Fitting a nanobody to the helices of a nucleoside-triphosphatase

How do you grip a surface where oily side chains lie among charged ones? Covering hydrocarbon is favorable, but pulling water off a charge costs energy unless a polar partner takes its place. That is the problem at this helical site on our target, a nucleoside-triphosphatase from Eubacteriales.

Here is the target: MKNKIFITAKPGSGKTTAIKEIVSQIGIEKCKGFYTEEIRKNQKRAGFKIKTLDGREGILASTDSKSGLRHGKYGLDIETFEELCLSSIESGIDDDKVIVIDEVGPMEMHSEKFKTLLKIIIKRPSIVIGSICYRNFPWIDEFKRSKEIEVIELNLENRNDIPSIVLTKLGIK

And here is our starting nanobody: QVQLQESGGGLVQPGGSLRLSCAASGSVTSNHTFGWYRQPPGKQREWVATISSRGFALYADSVKGRFAISRDNAKNTVYLQMNDLKPEDTAVYYCNASRNGRRSWGQGTQVTVSS

Folding the sequences together gives this model.
Amino acid sequence: MKNKIFITAKPGSGKTTAIKEIVSQIGIEKCKGFYTEEIRKNQKRAGFKIKTLDGREGILASTDSKSGLRHGKYGLDIETFEELCLSSIESGIDDDKVIVIDEVGPMEMHSEKFKTLLKIIIKRPSIVIGSICYRNFPWIDEFKRSKEIEVIELNLENRNDIPSIVLTKLGIK
Amino acid sequence: QVQLQESGGGLVQPGGSLRLSCAASGSVTSNHTFGWYRQPPGKQREWVATISSRGFALYADSVKGRFAISRDNAKNTVYLQMNDLKPEDTAVYYCNASRNGRRSWGQGTQVTVSS
Repeated sequence: MKNKIFITAKPGSGKTTAIKEIVSQIGIEKCKGFYTEEIRKNQKRAGFKIKTLDGREGILASTDSKSGLRHGKYGLDIETFEELCLSSIESGIDDDKVIVIDEVGPMEMHSEKFKTLLKIIIKRPSIVIGSICYRNFPWIDEFKRSKEIEVIELNLENRNDIPSIVLTKLGIK
Repeated sequence: QVQLQESGGGLVQPGGSLRLSCAASGSVTSNHTFGWYRQPPGKQREWVATISSRGFALYADSVKGRFAISRDNAKNTVYLQMNDLKPEDTAVYYCNASRNGRRSWGQGTQVTVSS
């Protein structure tokens, strides 16, 4: 039985919504980790922020950023991402908590530290749930093939069933 | 406010070893995350290693297997043991401490690997 489960889906299909539903059914107090959420200005996407399950947040990416490190139109604050990610995950790993990682995606791949952390946590006993980008990205594609990991595709036909499927596979329901 | 002071740098031949120390003072606690970064000549500063508040160690691929980070919370000191040193390890090495979005940096210590 694999206990590292990642949801993949085309953009806008509800990956984060499904993860939040799973966390709600487990109980947020039993989970550690983070979500990535859009920042919108005038109904247009202007960036992304990290929100940890313990209530901290910070900017990952912003169109307003003057940072020299870029991903498309967004300036990245990889150091803030790394701090929030590491501190939120370590607070729960090996502590009988479910680790939430939303998202393993192209922006996060600018962080060698995050890639290193991922390789470590999938070898630890803790349950991991998260999301992982749909499109091909070499490092992420290799990560998806790790023997410790199960990747489940969410689509319009199954999105309402995904939380139950994941909880059943984890032995929680 | 956290103050950091690195020491232990120097000149060493390829294949040699050095141990860097980073003494932390001020408002440092066991909840701080510490890291080592380096700036090679003419290049941008790059990440080397991190040790979390719980003692999880992370390493850049370029140093994995050769370097070891550790911490002694009783002494508020972080170490970087560097083995099998190569010319490309030549850099100014900086210690970093972070907690709750606040980051402090040391002044740096020079490591030169040359035959």

All the structures and binding effects here are inferred by computation, not observed. Numbering runs sequentially along each chain, without an antibody scheme. Each design mutates the best binder so far, which I call the baseline.

We begin with S to G at position 52, in CDR2. The serine rests against target L86 and hydrogen-bonds to E90. In terms of predicted binding, this is an improvement over the start. Glycine hardly reaches either residue, but binder R54 gains a salt bridge to target D95, and the binder's F56 backbone bonds to E90, while hydrogen bonds elsewhere are lost. Perhaps glycine lets the loop settle differently. G52 joins the baseline.

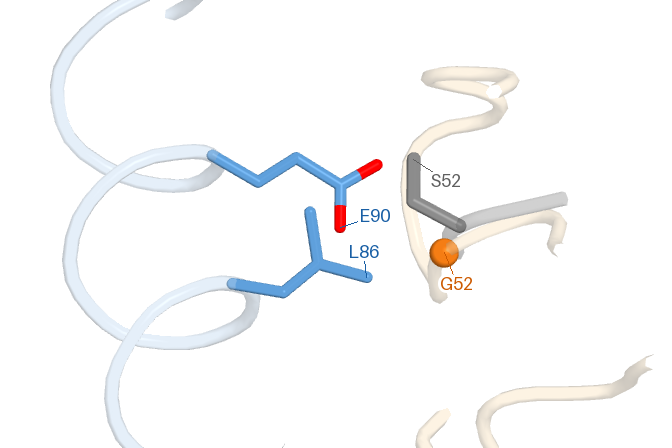
S to G at position 52, with the old residue gray, the new orange, and target L86 and E90 blue. In every panel, a dashed line is a polar contact in that particular model; the text goes by what most predictions agree on, which may be fewer bonds.

Now take L to Q at position 58 with R to Y at position 99. The leucine lies against target L86, T116 and L117; the arginine just grazes E83. This design is predicted to bind far more loosely, and no reliable pose emerges. A polar amide may suit that oily patch poorly, though either mutation could be responsible.

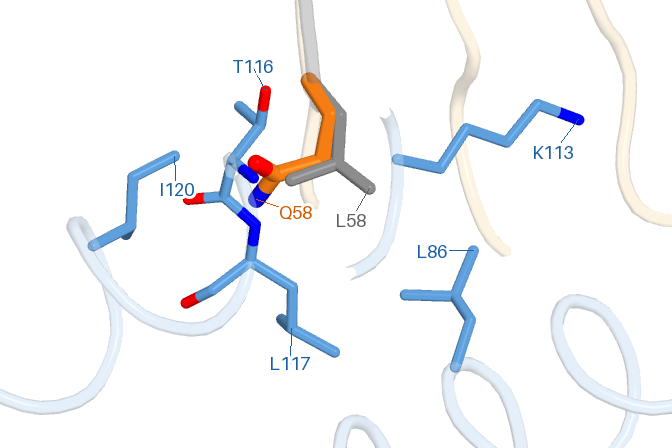
L to Q at position 58, overlaid on the baseline pose near target L86, T116 and L117.

In CDR3, we have N to L at position 100 with R to Y at position 103. The asparagine's backbone bonds to target E83, while the arginine salt-bridges E79 and hydrogen-bonds to T80. The pair greatly weakens modelled binding. The pose shifts; leucine keeps the backbone bond, and tyrosine touches E79 and bonds to its backbone. Losing the charge pair is one plausible cause.

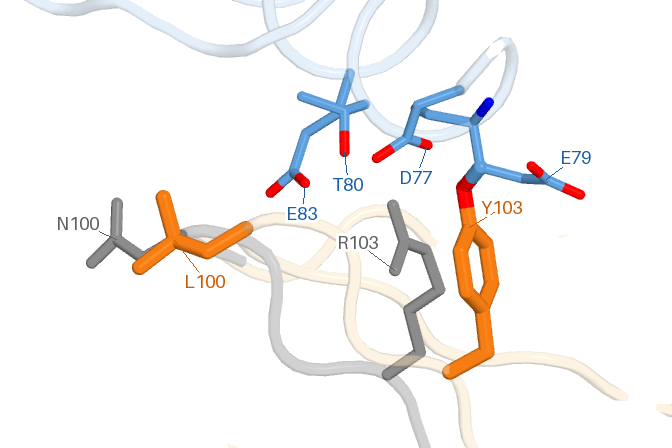
N to L at position 100 and R to Y at position 103, with target E79, T80 and E83.

What about N to Q at position 100, where the backbone holds target E83? For predicted binding, it is neither a gain nor a loss. That bond persists, presumably indifferent to the side chain, and binder R103 adds a salt bridge to E83. We keep asparagine.

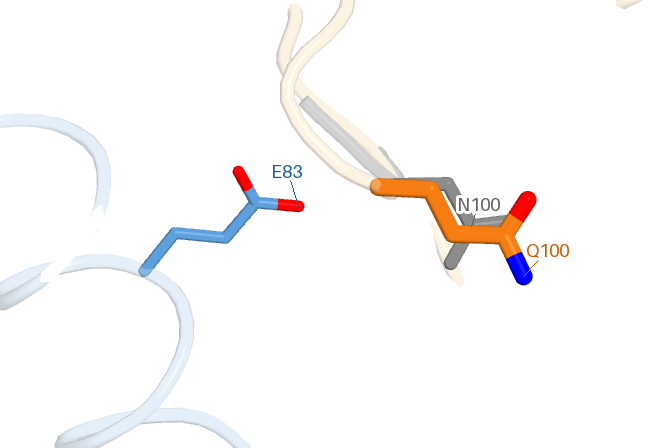
N to Q at position 100, beside target E83.

Next is L to Y at position 58, the residue covering target L86, T116 and L117. This binder is expected to hold far more loosely. Tyrosine reaches target K113 and I120 and bonds to E90, but the pose moves, costing binder Y37 its bond to K113, and binder S53 and R54 their backbone bonds to E90. The ring is probably too bulky.

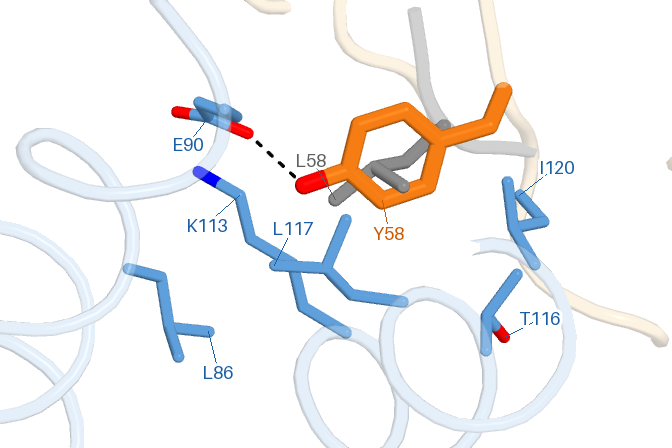
L to Y at position 58, among target L86, E90, K113, T116 and L117.

Consider G to T at position 55 with R to N at position 103. The glycine's backbone bonds to target E90, and the arginine holds E79 and T80. Together they sharply weaken predicted binding, leaving no trustworthy pose. Threonine might strain the loop, or the charge might be missed; we cannot separate the two.

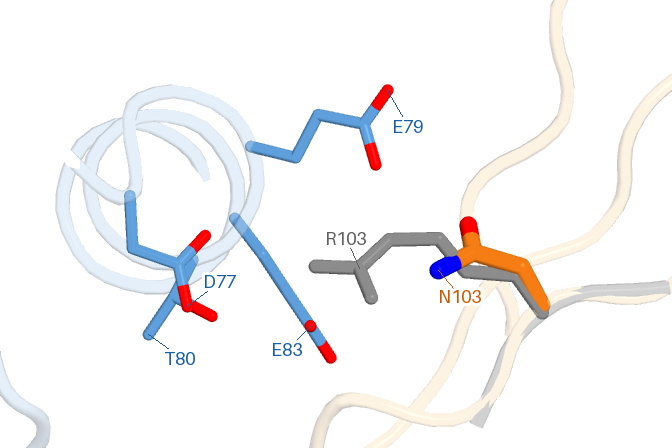
R to N at position 103, overlaid on the baseline pose near target E79, T80 and E83.

Then comes T to F at position 50, where threonine only brushes target L86 and K113. In computed binding, this is level with the baseline. The ring settles against L86, apparently to no net benefit, so threonine stays.

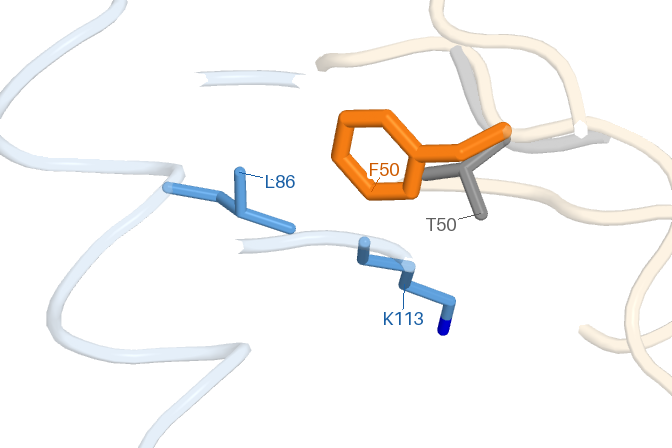
T to F at position 50, with target L86 and K113.

Take R to S at position 99, which scarcely meets target E83. This design is predicted to bind just like the baseline, and is not kept. Serine is equally peripheral, suggesting that neither side chain contributes much, although binder R54 loses its bridge to target D95.

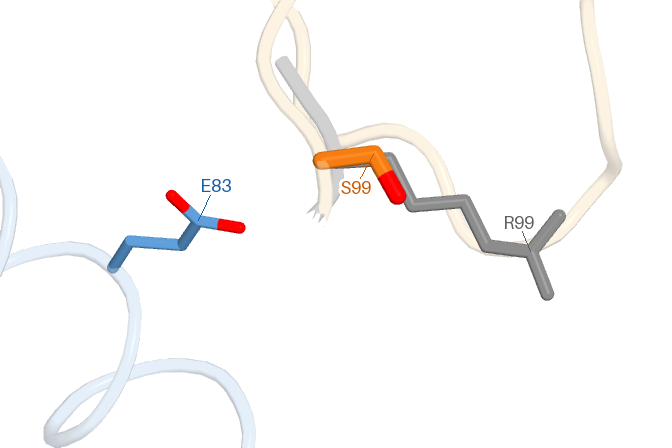
R to S at position 99, near target E83.

Now R to N at position 54. The arginine lies along target E90, S91 and D94, with salt bridges to D94 and D95. The mutation weakens predicted binding. Asparagine keeps the backbone bond to E90 and still touches S91, but both bridges go. These aspartates seem to want a positive partner.

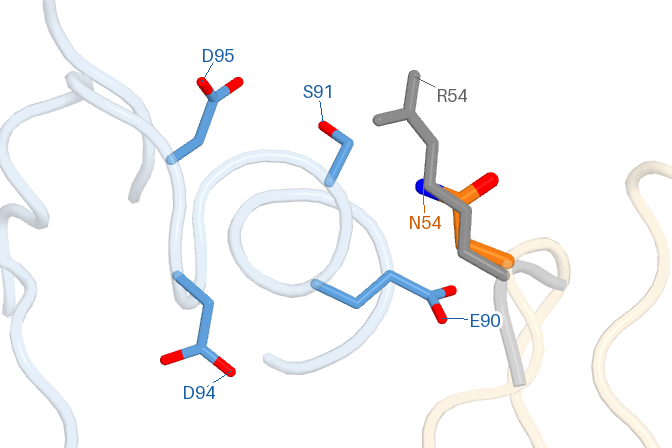
R to N at position 54, with target E90, S91, D94 and D95.

Nearby is F to A at position 56, whose ring spans target E90, I93, L117, I120 and R124. For modelled binding, this is a large step backward. Alanine touches only E90, without the former backbone bond to it, and binder R54 loses target D95. A methyl group may be too small to keep this loop seated.

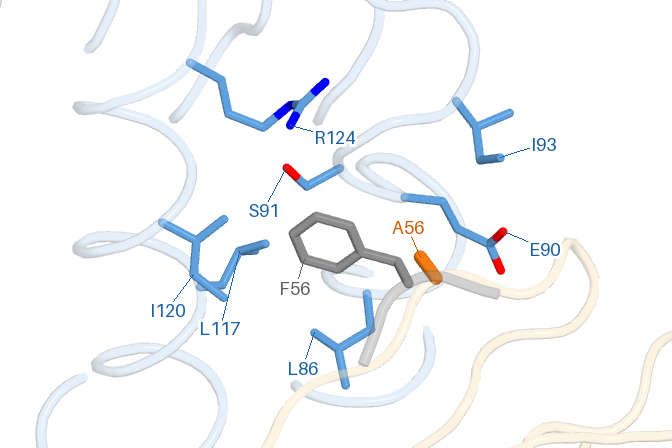
F to A at position 56, with target E90, I93, L117, I120 and R124.

Try S to P at position 53 with F to Y at position 56. Both original backbones bond to target E90, and the ring covers the patch around I93. The expected grip matches the baseline's, so neither mutation is kept. Proline trades its bond for contact with target S87, while tyrosine retains E90, I93 and I120. Gains and losses may cancel.

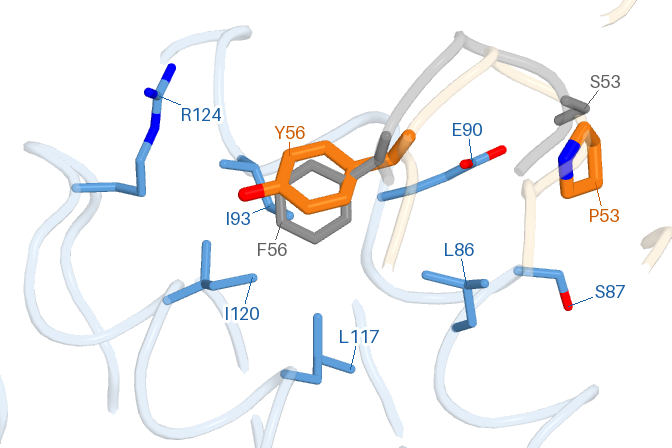
S to P at position 53 and F to Y at position 56, with target S87, E90, I93 and I120.

Back in CDR3 is N to R at position 100, the backbone partner of target E83. It has essentially no effect on predicted binding, and the baseline stands. Arginine makes the same backbone bond and no salt bridge, so its charge apparently goes unused.

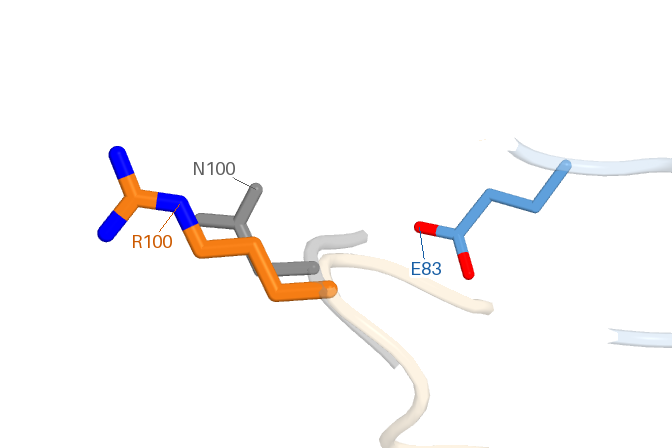
N to R at position 100, beside target E83.

Now combine R to K at position 54 with L to Y at position 58. The arginine pairs with target D94 and D95; the leucine covers L86, T116 and L117. In predicted binding, this is a major setback. The pose shifts, lysine merely skims target S91, and tyrosine again bonds to E90. Tyrosine alone is already costly, so we cannot judge lysine.

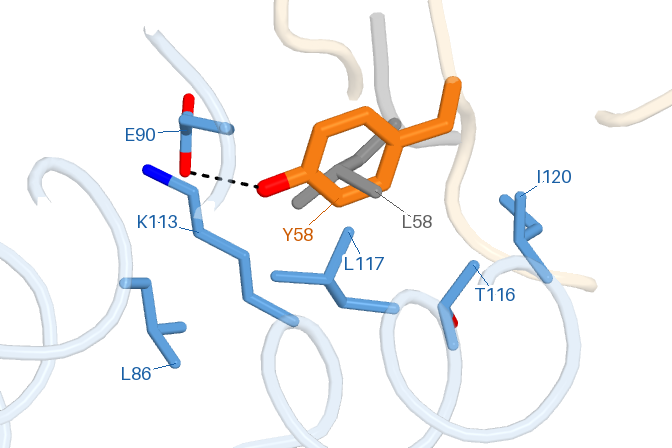
L to Y at position 58, with target L86, E90, T116, L117 and I120.

What about F to L at position 56, replacing the ring that reaches from target E90 to I120 and R124? This design is predicted to bind more tightly, and L56 joins the baseline. Leucine keeps only the packing and backbone bond with E90, so the contacts do not explain the gain.

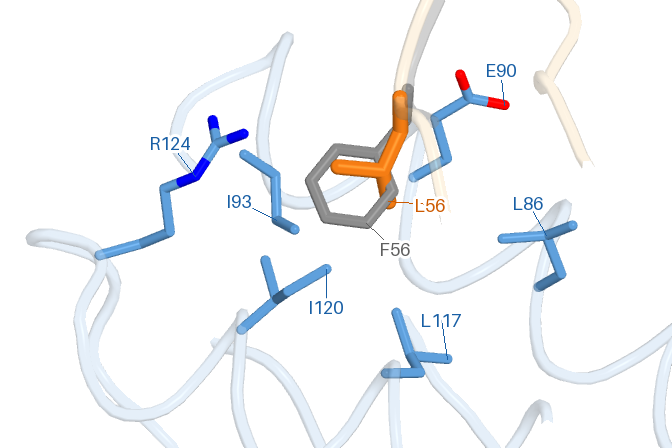
F to L at position 56, with target E90, I93, L117, I120 and R124.

From there, take L to H at position 56, where leucine leans on target E90. This strongly weakens computed binding. Histidine adds a hydrogen bond to E90 and touches I93, but binder L58 loses target L86. That disturbance, or the cost of burying a polar ring, may outweigh the additions.

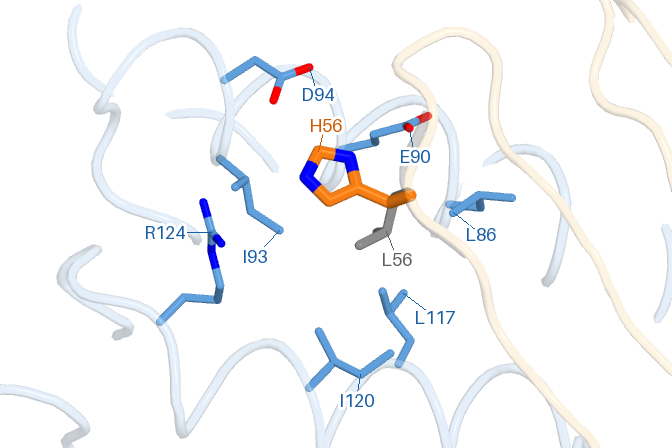
L to H at position 56, with target L86, E90 and I93.

Next are T to I at position 33, in CDR1, and Y to I at position 59. The old residues only graze target L86 and T116, respectively. For predicted binding, the pair is a step forward, and both enter the baseline. Binder I33 now sits against target E83 and L86, while I59 remains marginal. The added packing may be the reason, but neither mutation is tested alone.

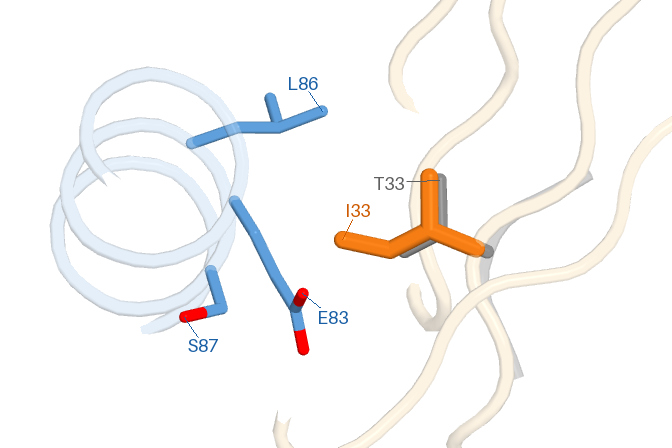
T to I at position 33, with target E83, L86 and S87.

Now consider L to R at position 56, again replacing the leucine against target E90. The modelled complex holds far more loosely. Arginine keeps E90, touches target I120 and salt-bridges D94, but also approaches the target's positive R124. Repulsion and the cost of shedding water probably exceed the reward.

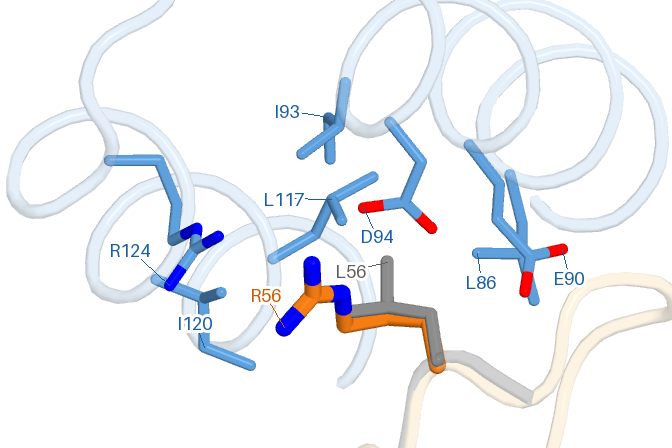
L to R at position 56, with target E90, D94, I120 and R124.

The best design therefore carries I33, G52, L56 and I59. It has a confidently modelled interface and is predicted to bind far better than the start.

Here is its sequence: QVQLQESGGGLVQPGGSLRLSCAASGSVTSNHIFGWYRQPPGKQREWVATIGSRGLALIADSVKGRFAISRDNAKNTVYLQMNDLKPEDTAVYYCNASRNGRRSWGQGTQVTVSS

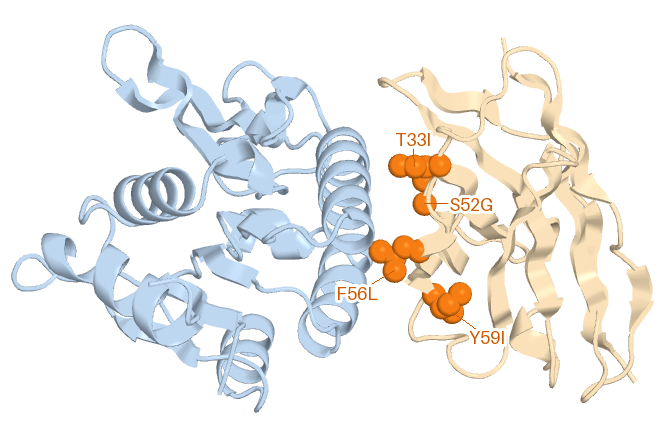
The final complex, with the target pale blue, the binder pale orange and side chains that differ from the start as orange spheres.

So what does this target want? The predictions favor binder backbone around its glutamates, with positions 53 to 56 holding target E90 and positions 100 and 101 holding E83. They favor arginine at 54 for target D94 and D95, and probably at 103 for E79 and E83. Binder Y37, W47 and D61, never varied here, meet the helix bearing target E112 and K113.

For fit, the predictions favor glycine at 52, leucine at 56 and 58, and the isoleucine pair at 33 and 59. They disfavor a tiny side chain, histidine or arginine at 56, and tyrosine or possibly glutamine at 58. Above all, they warn against buying an extra polar contact with a well-placed leucine.